Designing a nanobody against fire ant venom allergen 4

The target is venom allergen 4 from Solenopsis geminata: VDIKELKIMNRILEKCIRTVPKGENDPINPLKNVNVLYCAFSKRGIFTPKGVNTKQYINYCEKTIINPADIKQCKKLISKCIKKVYDRPGPIIERSKNLLSCVLKKGVLELTVYGKKK

The starting binder is a nanobody: EVQLVESGGGLVQPGGSLRLSCAASGFLFEYSAMSWVRQAPGKGLEWVAVIDYDGSYKDYVDSVKGRFTISRDNAKKSLYLQMNSLRAEDTAVYYCARGFFFSPHYPEVIDVRGQGTLVTVSS

Structure prediction before any mutation:
């Protein structure tokens, strides 16, 4: 885990939550909102107009996860989503948001310090 | 601008009780994990308690378990610490602190804190 990165991301997430358009069907937890995550990773330079920096995105697991086994699982799940949905043809923004949706469905957020404890 | 304002401190005898309050403004309180930290005279900051953004998870430093209760009211943007069975070693300045969004995993790592409220436990 990287405490300096978490402080930076905390501020970015707050800004993104305030600024992204809200919809009726938005999740209650804003960190499960694809538009919030897209905003945040764009501000960190991981998602760009040219596409997702997939190596940086996969390695971001190390920044937000304490348990080494969960880091490995996070990287594995993100890599699966890249192959399954991101590597398909289509507009970059749509592919990037589909990647985030896949990653959320796989439960990656719950592996991170942003997840709920039981 | 982020503000955290603590209140409710004072002088109390051993075995007594106090309730601390924290008024929050300028940030998304309802999406933030919140903590109480304290600083005893001549010592560093010690984490005391943490609460998840929706109150579903709480944790405490071992020395206060069973005596202190953290709570929150998201509608009022307020954080609370009920302190019972107070001991001399609880004497400290208590700070309300904002942690990371949604997660209480690292309660000792704080982003922002207030000015503090003094609690003195003395005979």
């Amino acid at each position: 885990v990287d405490i300096k990165e978490l402080k930076i991301m905390n501020r970015i997430l707050e800004k993104c939550i305030r600024t992204v358009p809200k919809g009726e069907n938005d999740p209650i937890n804003p960190l499960k909102n694809v538009n919030v995550l897209y905003c945040a990773f764009s501000k960190r330079g991981i998602f760009t107009p040219k596409g997702v920096n997939t190596k940086q995105y996969i390695n971001y697991c190390e920044k937000t996860i304490i348990n080494p086994a969960d880091i490995k699982q996070c990287k594995k799940l993100i890599s699966k989503c890249i192959k399954k949905v991101y590597d398909r043809p289509g507009p970059i923004i749509e592919r990037s948001k589909n990647l985030l949706s896949c990653v959320l469905k796989k439960g990656v957020l719950e592996l991170t310090v942003y997840g709920k404890k039981k | 601008e982020v503000q955290l304002v603590e209140s409710g401190g004072g002088l109390v005898q051993p075995g007594g009780s106090l309730r601390l309050s924290c008024a929050a403004s300028g940030f998304l309180f309802e999406y933030s994990a919140m903590s109480w930290v304290r600083q005893a005279p001549g010592k560093g900051l010690e984490w005391v308690a943490v609460i998840d953004y929706d109150g579903s998870y709480k944790d405490y430093v071992d020395s206060v378990k069973g005596r202190f209760t953290i709570s929150r009211d998201n509608a009022k943007k307020s954080l609370y610490l009920q302190m019972n069975s107070l001991r001399a070693e609880d004497t400290a300045v208590y700070y309300c602190a904002r942690g990371f969004f949604f997660s209480p995993h690292y309660p000792e790592v704080i982003d922002v804190r207030g000015q503090g409220t003094l609690v003195t436990v003395s005979s």

The target site includes a helical stretch from Ile3 to Arg18, where hydrophobic side chains mix with Lys7, Asn10 and Glu14. Nearby lie residues 28 to 31, a patch running from Tyr60 to Ile66, and a tail carrying Val113, Tyr114 and several lysines. Numbering is sequential along each chain and follows no antibody scheme.

All structures and binding effects here are model predictions, so experiments might show something different. Each candidate makes replacements in the template, meaning the best binder so far. Replaced residues are always the binder's, and their contact partners are the target's.

1. Q: What do S32Y in CDR1, Y53W in CDR2, and G99H and F101L in CDR3 do together? Ser32 and Gly99 make little or no contact, Tyr53 rests on target Lys116, and Phe101 covers Asn10, Leu13, Glu14 and Ile17. A: The predicted effect is positive, and this candidate becomes the template. Tyr32 hydrogen-bonds to target Asn10 and Glu14, Trp53 meets Asn29, and Leu101 touches Leu13 while its backbone bonds to Asn10. His99 has no steady partner. The new polar bonds may outweigh a lost salt bridge from binder Arg98 to Glu14, though no replacement can be credited alone.

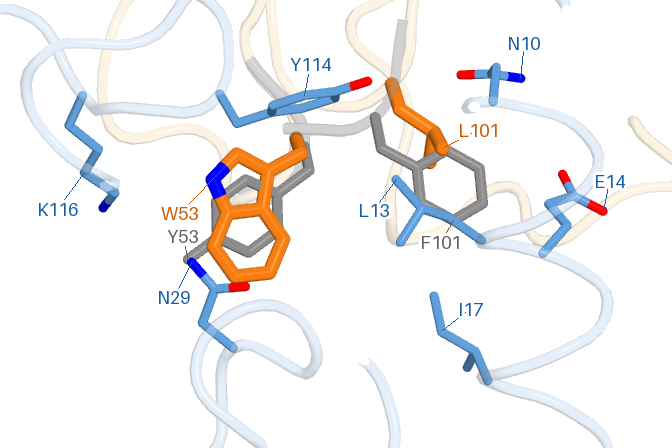
F101L and Y53W near target Asn10, Leu13, Asn29 and Lys116, with old side chains gray, new ones orange and target residues blue. Throughout, dashed lines are the polar contacts of just the one model drawn; the text follows the consensus of the predictions, so the two can differ.

2. Q: Ser103 in CDR3 only grazes target Val113. What happens with S103W? A: It is predicted to be deleterious. Trp103 reaches Ile3, Leu6, Ile66 and Val113, but binder Tyr32 and Leu101 lose their hydrogen bonds to Asn10. Fitting the large ring probably disturbs neighboring contacts.

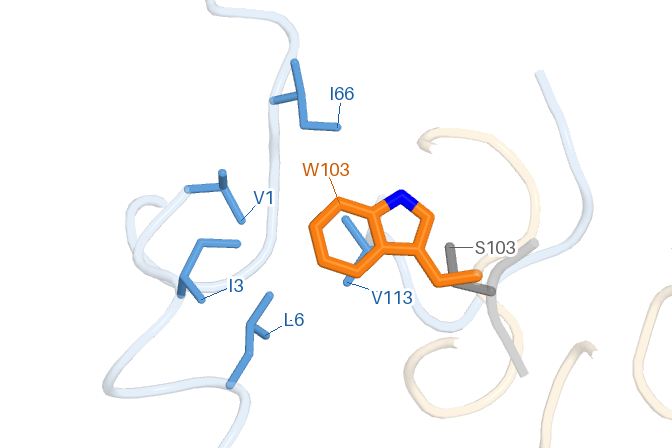
S103W with target Ile3, Leu6, Ile66 and Val113.

3. Q: Ala33 in CDR1 has no steady partner, and His105 in CDR3 lies against target Lys117. How do A33W and H105F fare? A: The pair is predicted to be beneficial and is carried forward. Phe105 settles among target Ile3, Leu6, Ile66 and Val113, while Trp33 makes no lasting contact. Covering that hydrophobic cluster is a plausible reason, although Trp33 could contribute indirectly.

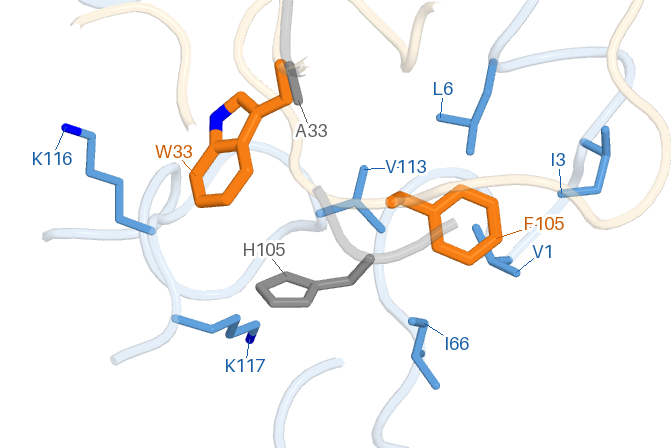
H105F and A33W with target Ile3, Leu6, Ile66, Val113 and Lys117.

4. Q: Leu28 in CDR1 touches target Glu14, Ile17 and Arg18, and Leu101 touches Leu13 and Ile17. Both also hydrogen-bond to this helix through their backbones. What follows from L28N and L101H? A: The predicted effect is strongly negative. No reliable bound arrangement emerges, so new contacts cannot be read. Polar side chains may be poor partners for the helix's hydrophobic face.

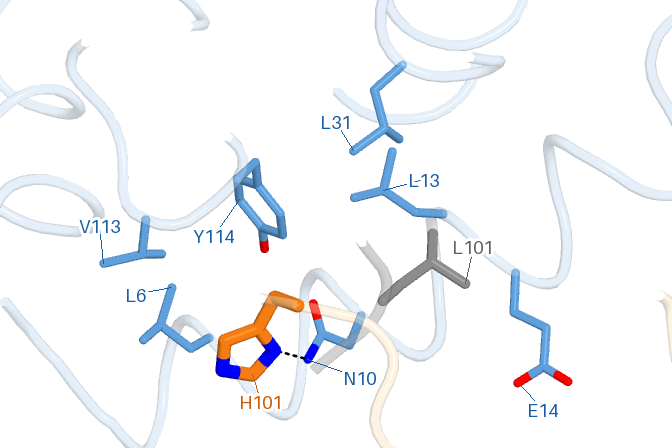
L101H with target Asn10, Leu13, Glu14 and Leu31.

5. Q: Asp111 in CDR3 forms a salt bridge with target Lys7. What does D111R do? A: This replacement is predicted to be deleterious. Arg111 hardly reaches Lys7. Losing the charge pairing is the likely cost, despite a new salt bridge between binder Asp59 and target Lys118.

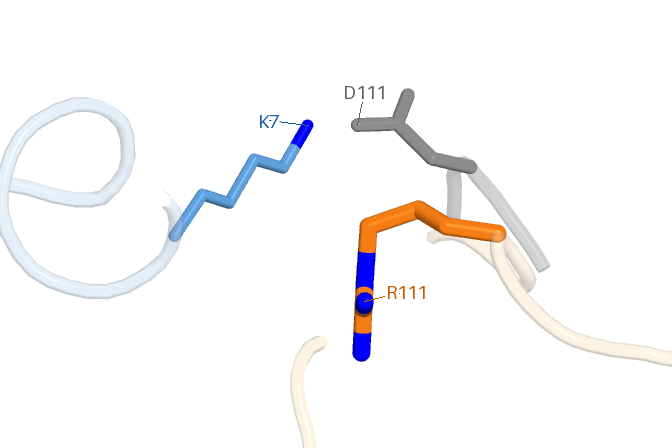
D111R beside target Lys7.

6. Q: Tyr32 hydrogen-bonds to target Asn10 and Glu14, while Phe100 in CDR3 lies over Leu6, Lys7 and Asn10. What about Y32S with F100H? A: The candidate is predicted to be strongly deleterious, and it cannot be placed on the target with confidence. Serine probably lacks tyrosine's reach, and histidine is more polar than phenylalanine, but their effects cannot be separated.

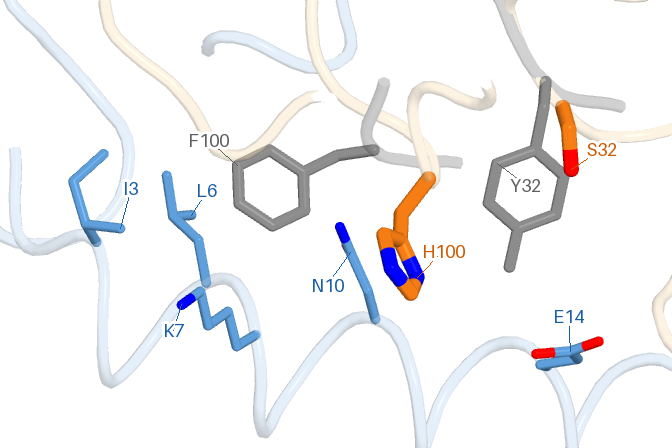
F100H and Y32S with target Leu6, Lys7, Asn10 and Glu14.

7. Q: Phe27 in CDR1 brushes target Glu14 and Arg18, and Pro104 in CDR3 brushes Val113 and Lys117. What comes of F27Q and P104A? A: They are predicted to be neutral, so the template stays. Gln27 hydrogen-bonds to Arg18, Ala104 remains peripheral, and binder Arg98 regains its salt bridge. These gains may be offset at Glu14, which loses its bond to the Leu28 backbone and its packing with Tyr32.

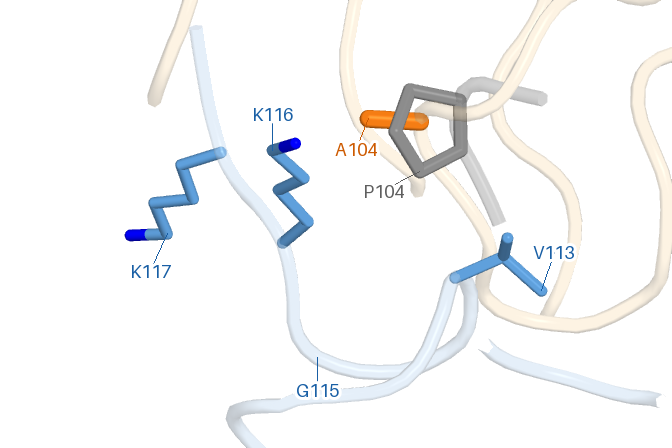
P104A with target Val113, Gly115, Lys116 and Lys117.

8. Q: Phe100 covers target Leu6, Lys7 and Asn10, and Asp111 pairs with Lys7. How does the binder respond to F100Q and D111Q? A: The predicted effect is large and negative. Gln100 still touches Leu6 and hydrogen-bonds to Asn10 and Tyr114, but Gln111 scarcely meets Lys7, and binder Leu28 leaves Ile17 and Arg18. The added hydrogen bonds apparently cannot make up for the lost packing and salt bridge.

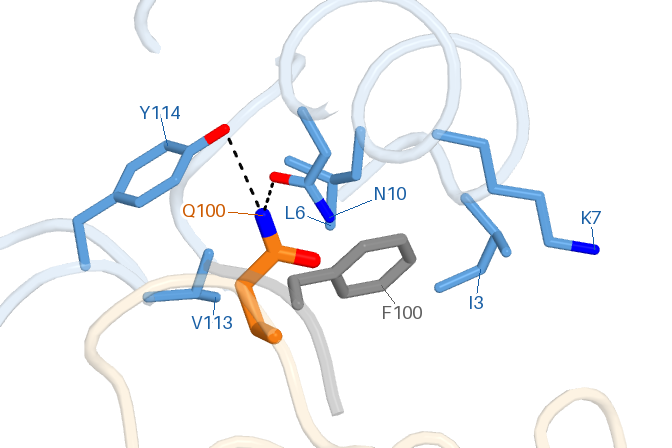
F100Q with target Leu6, Lys7, Asn10 and Tyr114.

9. Q: Phe102 in CDR3 sits against target Asn29, Pro30 and Leu31. What is the effect of F102S? A: It is predicted to be deleterious. The binder shifts, Ser102 hydrogen-bonds to the backbone of Val113 and Gly115, and binder Leu28 loses Glu14 and Ile17. A hydrophobic side chain at 102 seems to help seat the binder against the helix.

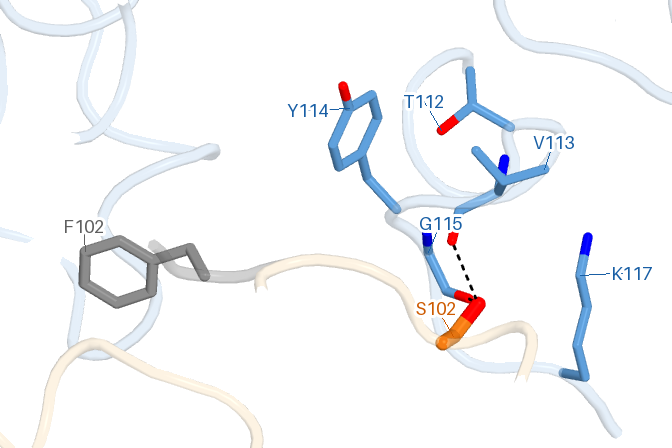
F102S near target Val113 and Gly115, with the old binder laid onto the new pose.

10. Q: Phe27 lightly touches target Glu14 and Arg18, while Leu28 contacts both and Ile17. What do F27N and L28V bring? A: A strongly negative effect is predicted. Asn27 meets Arg18, but Val28 loses that residue and the backbone bond to Glu14. The binder moves, taking Phe100 off Leu6 and Lys7. Shorter, beta-branched valine may fit poorly, though Asn27 could share the blame.

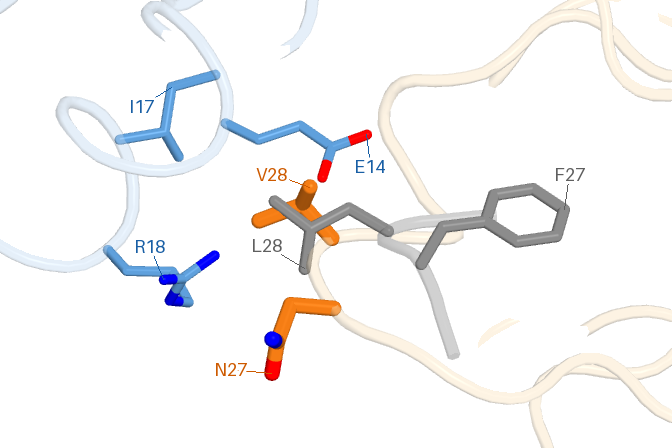
L28V and F27N with target Glu14, Ile17 and Arg18.

11. Q: Ser103 now hydrogen-bonds to the backbone of target Val113 and touches Tyr114. How does S103F fare? A: The predicted effect is negative. Phe103 contacts Leu6, Val113 and Tyr114, but the serine's hydrogen bond disappears, as does the one from binder Tyr32 to Asn10. As with tryptophan, bulk here seems to cost more than it adds.

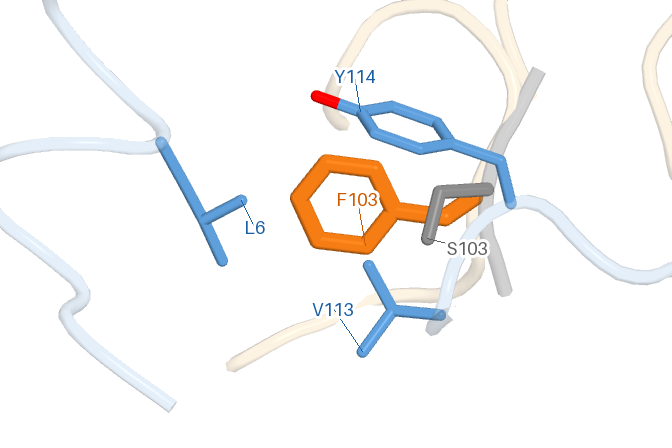
S103F with target Leu6, Val113 and Tyr114.

12. Q: What happens when Y57K, L101I, F102L and F105Y come together? Tyr57 in CDR2 skims target Lys117 and Lys118, Leu101 touches Leu13 and Ile17, Phe102 meets residues 29 to 31, and Phe105 covers the cluster around Ile66. A: The combination is predicted to be neutral and is not kept. In a shifted pose, Ile101 contacts target Asn10, Leu13 and Leu31, Leu102 reaches Met9, Leu13 and Tyr60, and Tyr105 moves to the tail. Lys57 sits near the like-charged Lys116. Gains and losses may cancel.

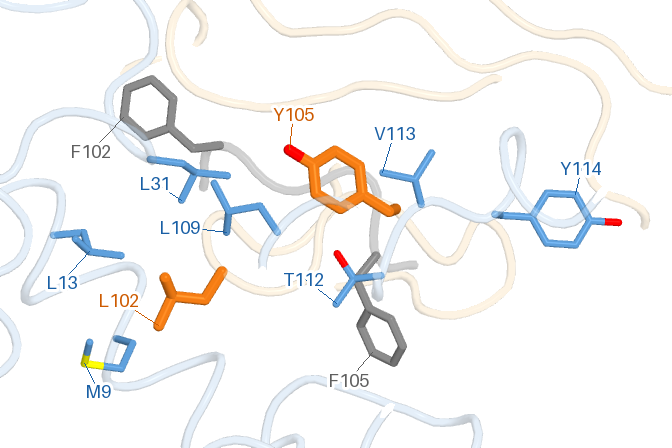
F102L and F105Y near target Met9, Leu13, Val113 and Tyr114, with the old binder laid onto the new pose.

13. Q: Leu28 lies across target Glu14, Ile17 and Arg18, while Pro104 makes only glancing contact with the tail. What results from L28R and P104W? A: They are predicted to be strongly deleterious. Trp104 gains Ile66, Val113 and Lys117 plus hydrogen bonds to the tail's backbone, but Arg28 has no steady partner. Loss of the leucine anchor is a likely cause, consistent with the other candidates that replace it.

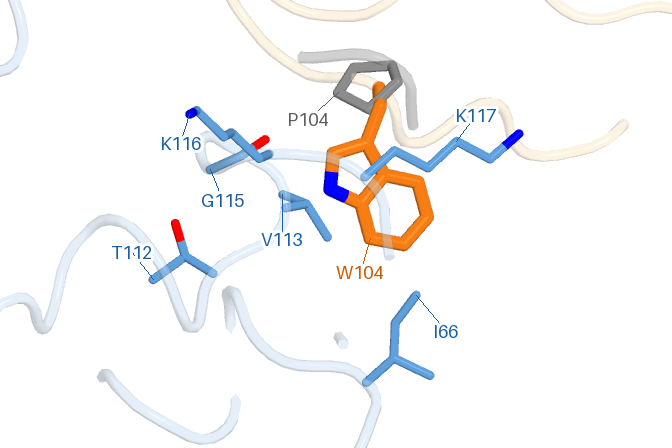
P104W with target Ile66, Val113, Gly115 and Lys117.

14. Q: Phe102 still rests on target Asn29, Pro30 and Leu31. What does F102L do alone? A: The predicted effect is positive, and Leu102 enters the template. The binder shifts so that Leu102 meets Met9, Leu13 and Tyr60, while binder Trp33 gains Val113, Trp53 gains Asn29 and Phe100 gains Ile3. Some Asn10 contacts are lost. Leucine keeps the hydrophobic character that serine lacks, and probably fits this patch better than a ring does.

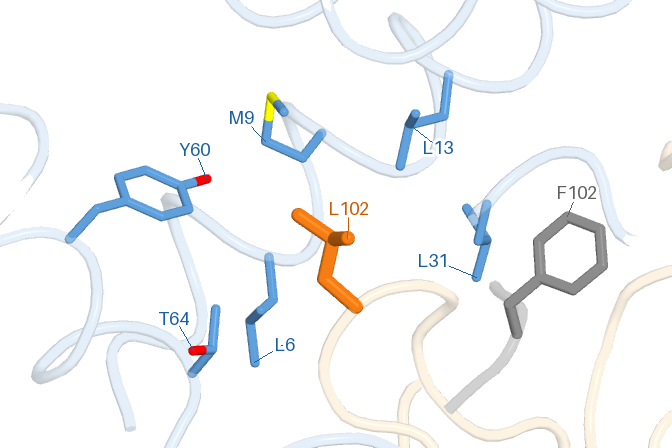
F102L near target Met9, Leu13 and Tyr60, with the old binder laid onto the new pose.

15. Q: Tyr32 contacts target Asn10 and Glu14, and Trp33 touches Val113 and Tyr114. In CDR2, Asp52 forms a salt bridge with Lys117, which Tyr57 also touches. What do Y32T, W33G, D52W and Y57K do? A: The predicted effect is strongly negative. The pose changes, Thr32 and Gly33 lack steady contacts, Trp52 only grazes the tail, and Lys57 lies near Lys116 and Lys118. Removing aromatic packing and a salt bridge together probably explains the decline.

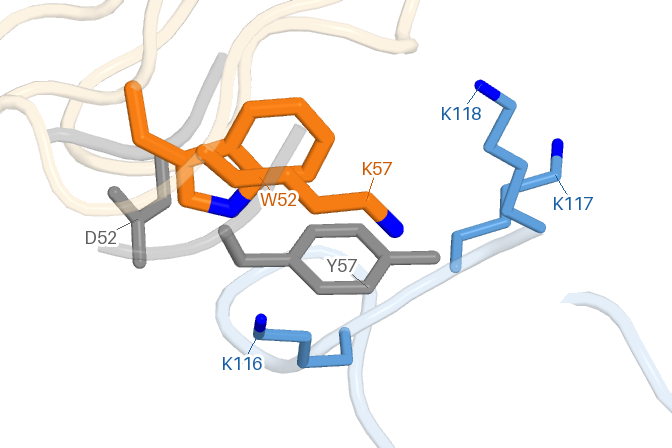
Y57K and D52W with target Lys116, Lys117 and Lys118.

16. Q: Tyr31 in CDR1 spans target Ile17 and Pro30. What is the effect of Y31H? A: This single replacement is predicted to be strongly deleterious. His31 keeps Pro30 but loses Ile17, and as the binder shifts, its Trp33 leaves Val113 and its Phe100 leaves Ile3. Tyrosine's larger ring may steady the whole interface by bridging helix and loop.

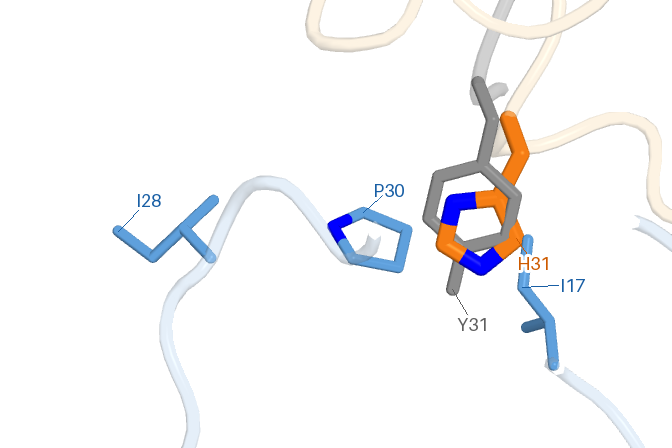
Y31H with target Ile17, Ile28 and Pro30.

17. Q: Tyr32 touches target Asn10 and hydrogen-bonds to Glu14, while Tyr57 leans on Lys117. How do Y32S and Y57R fare? A: The predicted effect is probably negative, and the template stays. Neither new residue holds a steady contact. A salt bridge from binder Asp59 to Lys117 may partly compensate.

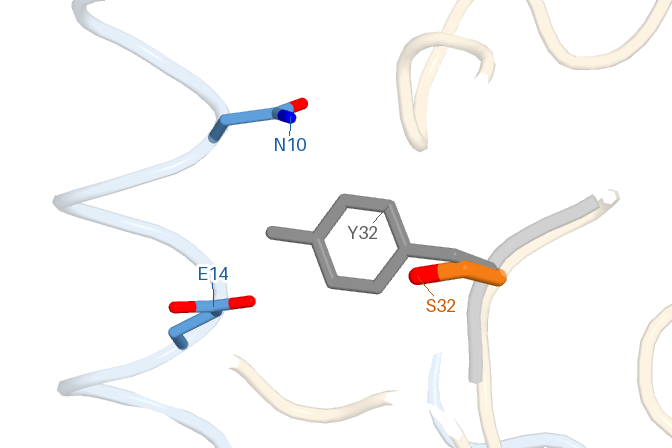
Y32S with target Asn10 and Glu14.

18. Q: Tyr57 leans on target Lys117, and Val109 in CDR3 touches Val1. What comes of Y57K with V109L? A: The pair is predicted to be beneficial, and both are carried forward. Binder Leu109 keeps Val1 and also reaches Ile66, which may account for the gain. Lys57 lies near the like-charged Lys116, so its contacts suggest no benefit, and its separate effect is unknown.

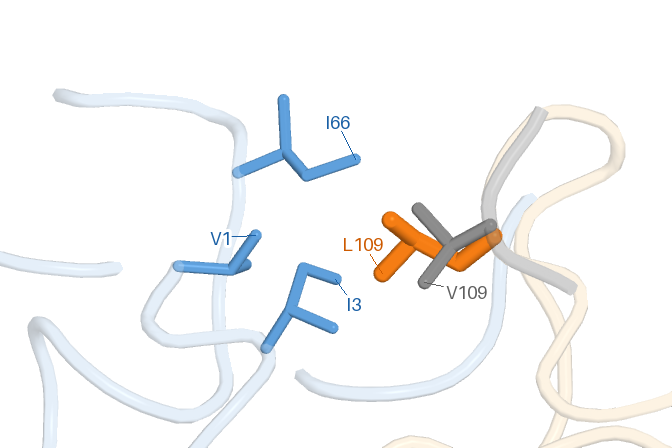
V109L with target Val1, Ile3 and Ile66.

19. Q: Tyr32 contacts target Asn10 and Glu14, Trp33 touches Val113, His99 brushes Asn10, and Phe100 covers Ile3, Leu6 and Lys7. What follows from Y32S, W33G, H99S and F100L? A: The set is predicted to be strongly deleterious. Ser32, Gly33 and Ser99 make little or no contact, and in a shifted pose Leu100 meets Leu6, Asn10, Val113 and Tyr114. New salt bridges from CDR2 to Lys116 apparently cannot replace the lost aromatic contacts.

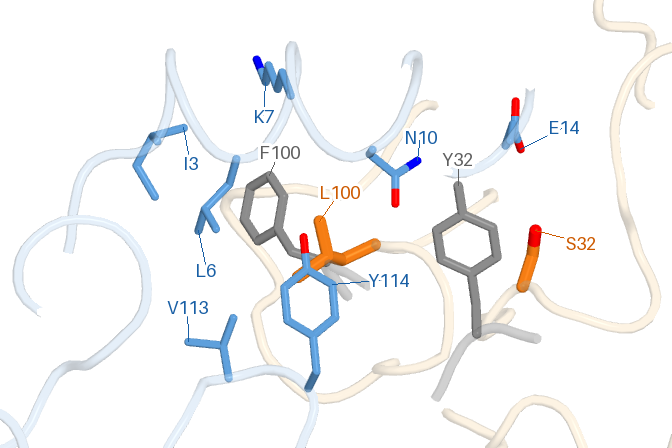
F100L and Y32S with target Leu6, Lys7, Asn10, Glu14 and Tyr114.

The best design overall is candidate 18: EVQLVESGGGLVQPGGSLRLSCAASGFLFEYYWMSWVRQAPGKGLEWVAVIDWDGSKKDYVDSVKGRFTISRDNAKKSLYLQMNSLRAEDTAVYYCARHFLLSPFYPELIDVRGQGTLVTVSS

It carries S32Y, A33W, Y53W, Y57K, G99H, F101L, F102L, H105F and V109L. Their combined predicted effect relative to the start is strongly positive, and the interface is modelled with confidence.

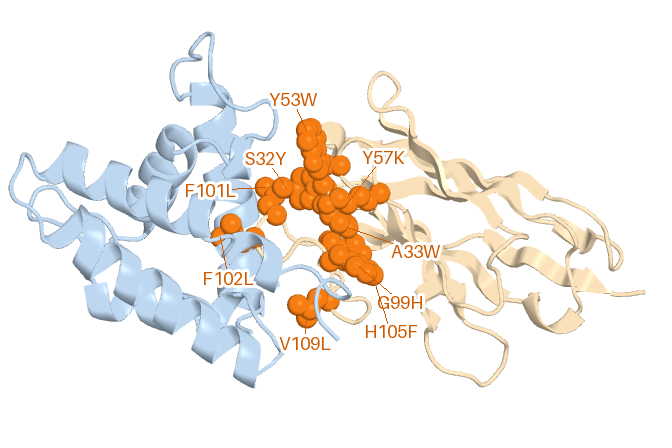
The final complex, with the target pale blue, the binder pale orange and side chains that differ from the start as orange spheres.

The predictions favor a binder that covers the target's first helix with both CDR1 and CDR3. In CDR1, that means leucine at 28 against Glu14, Ile17 and Arg18, tyrosine at 31 across Ile17 and Pro30, and tyrosine at 32 hydrogen-bonding to Glu14. In CDR3, it means phenylalanine at 100 over Ile3, Leu6 and Lys7, aliphatic side chains at 101 and 102 around Leu13, a small serine at 103, and an acid at 111 for Lys7. Binder Phe105, Tyr106 and Leu109 extend the packing to target Tyr114 and Ile66. Single replacements support the choices at 31, 102, 103 and 111, while the rest are inferred from combinations and contacts.

The predictions disfavor shrinking the CDR1 tyrosines, putting polar residues at the hydrophobic anchors, placing large rings at 103, and reversing the charge at 111. Extra contacts with the target's lysine-rich tail generally do not repay a looser modelled hold on the helix.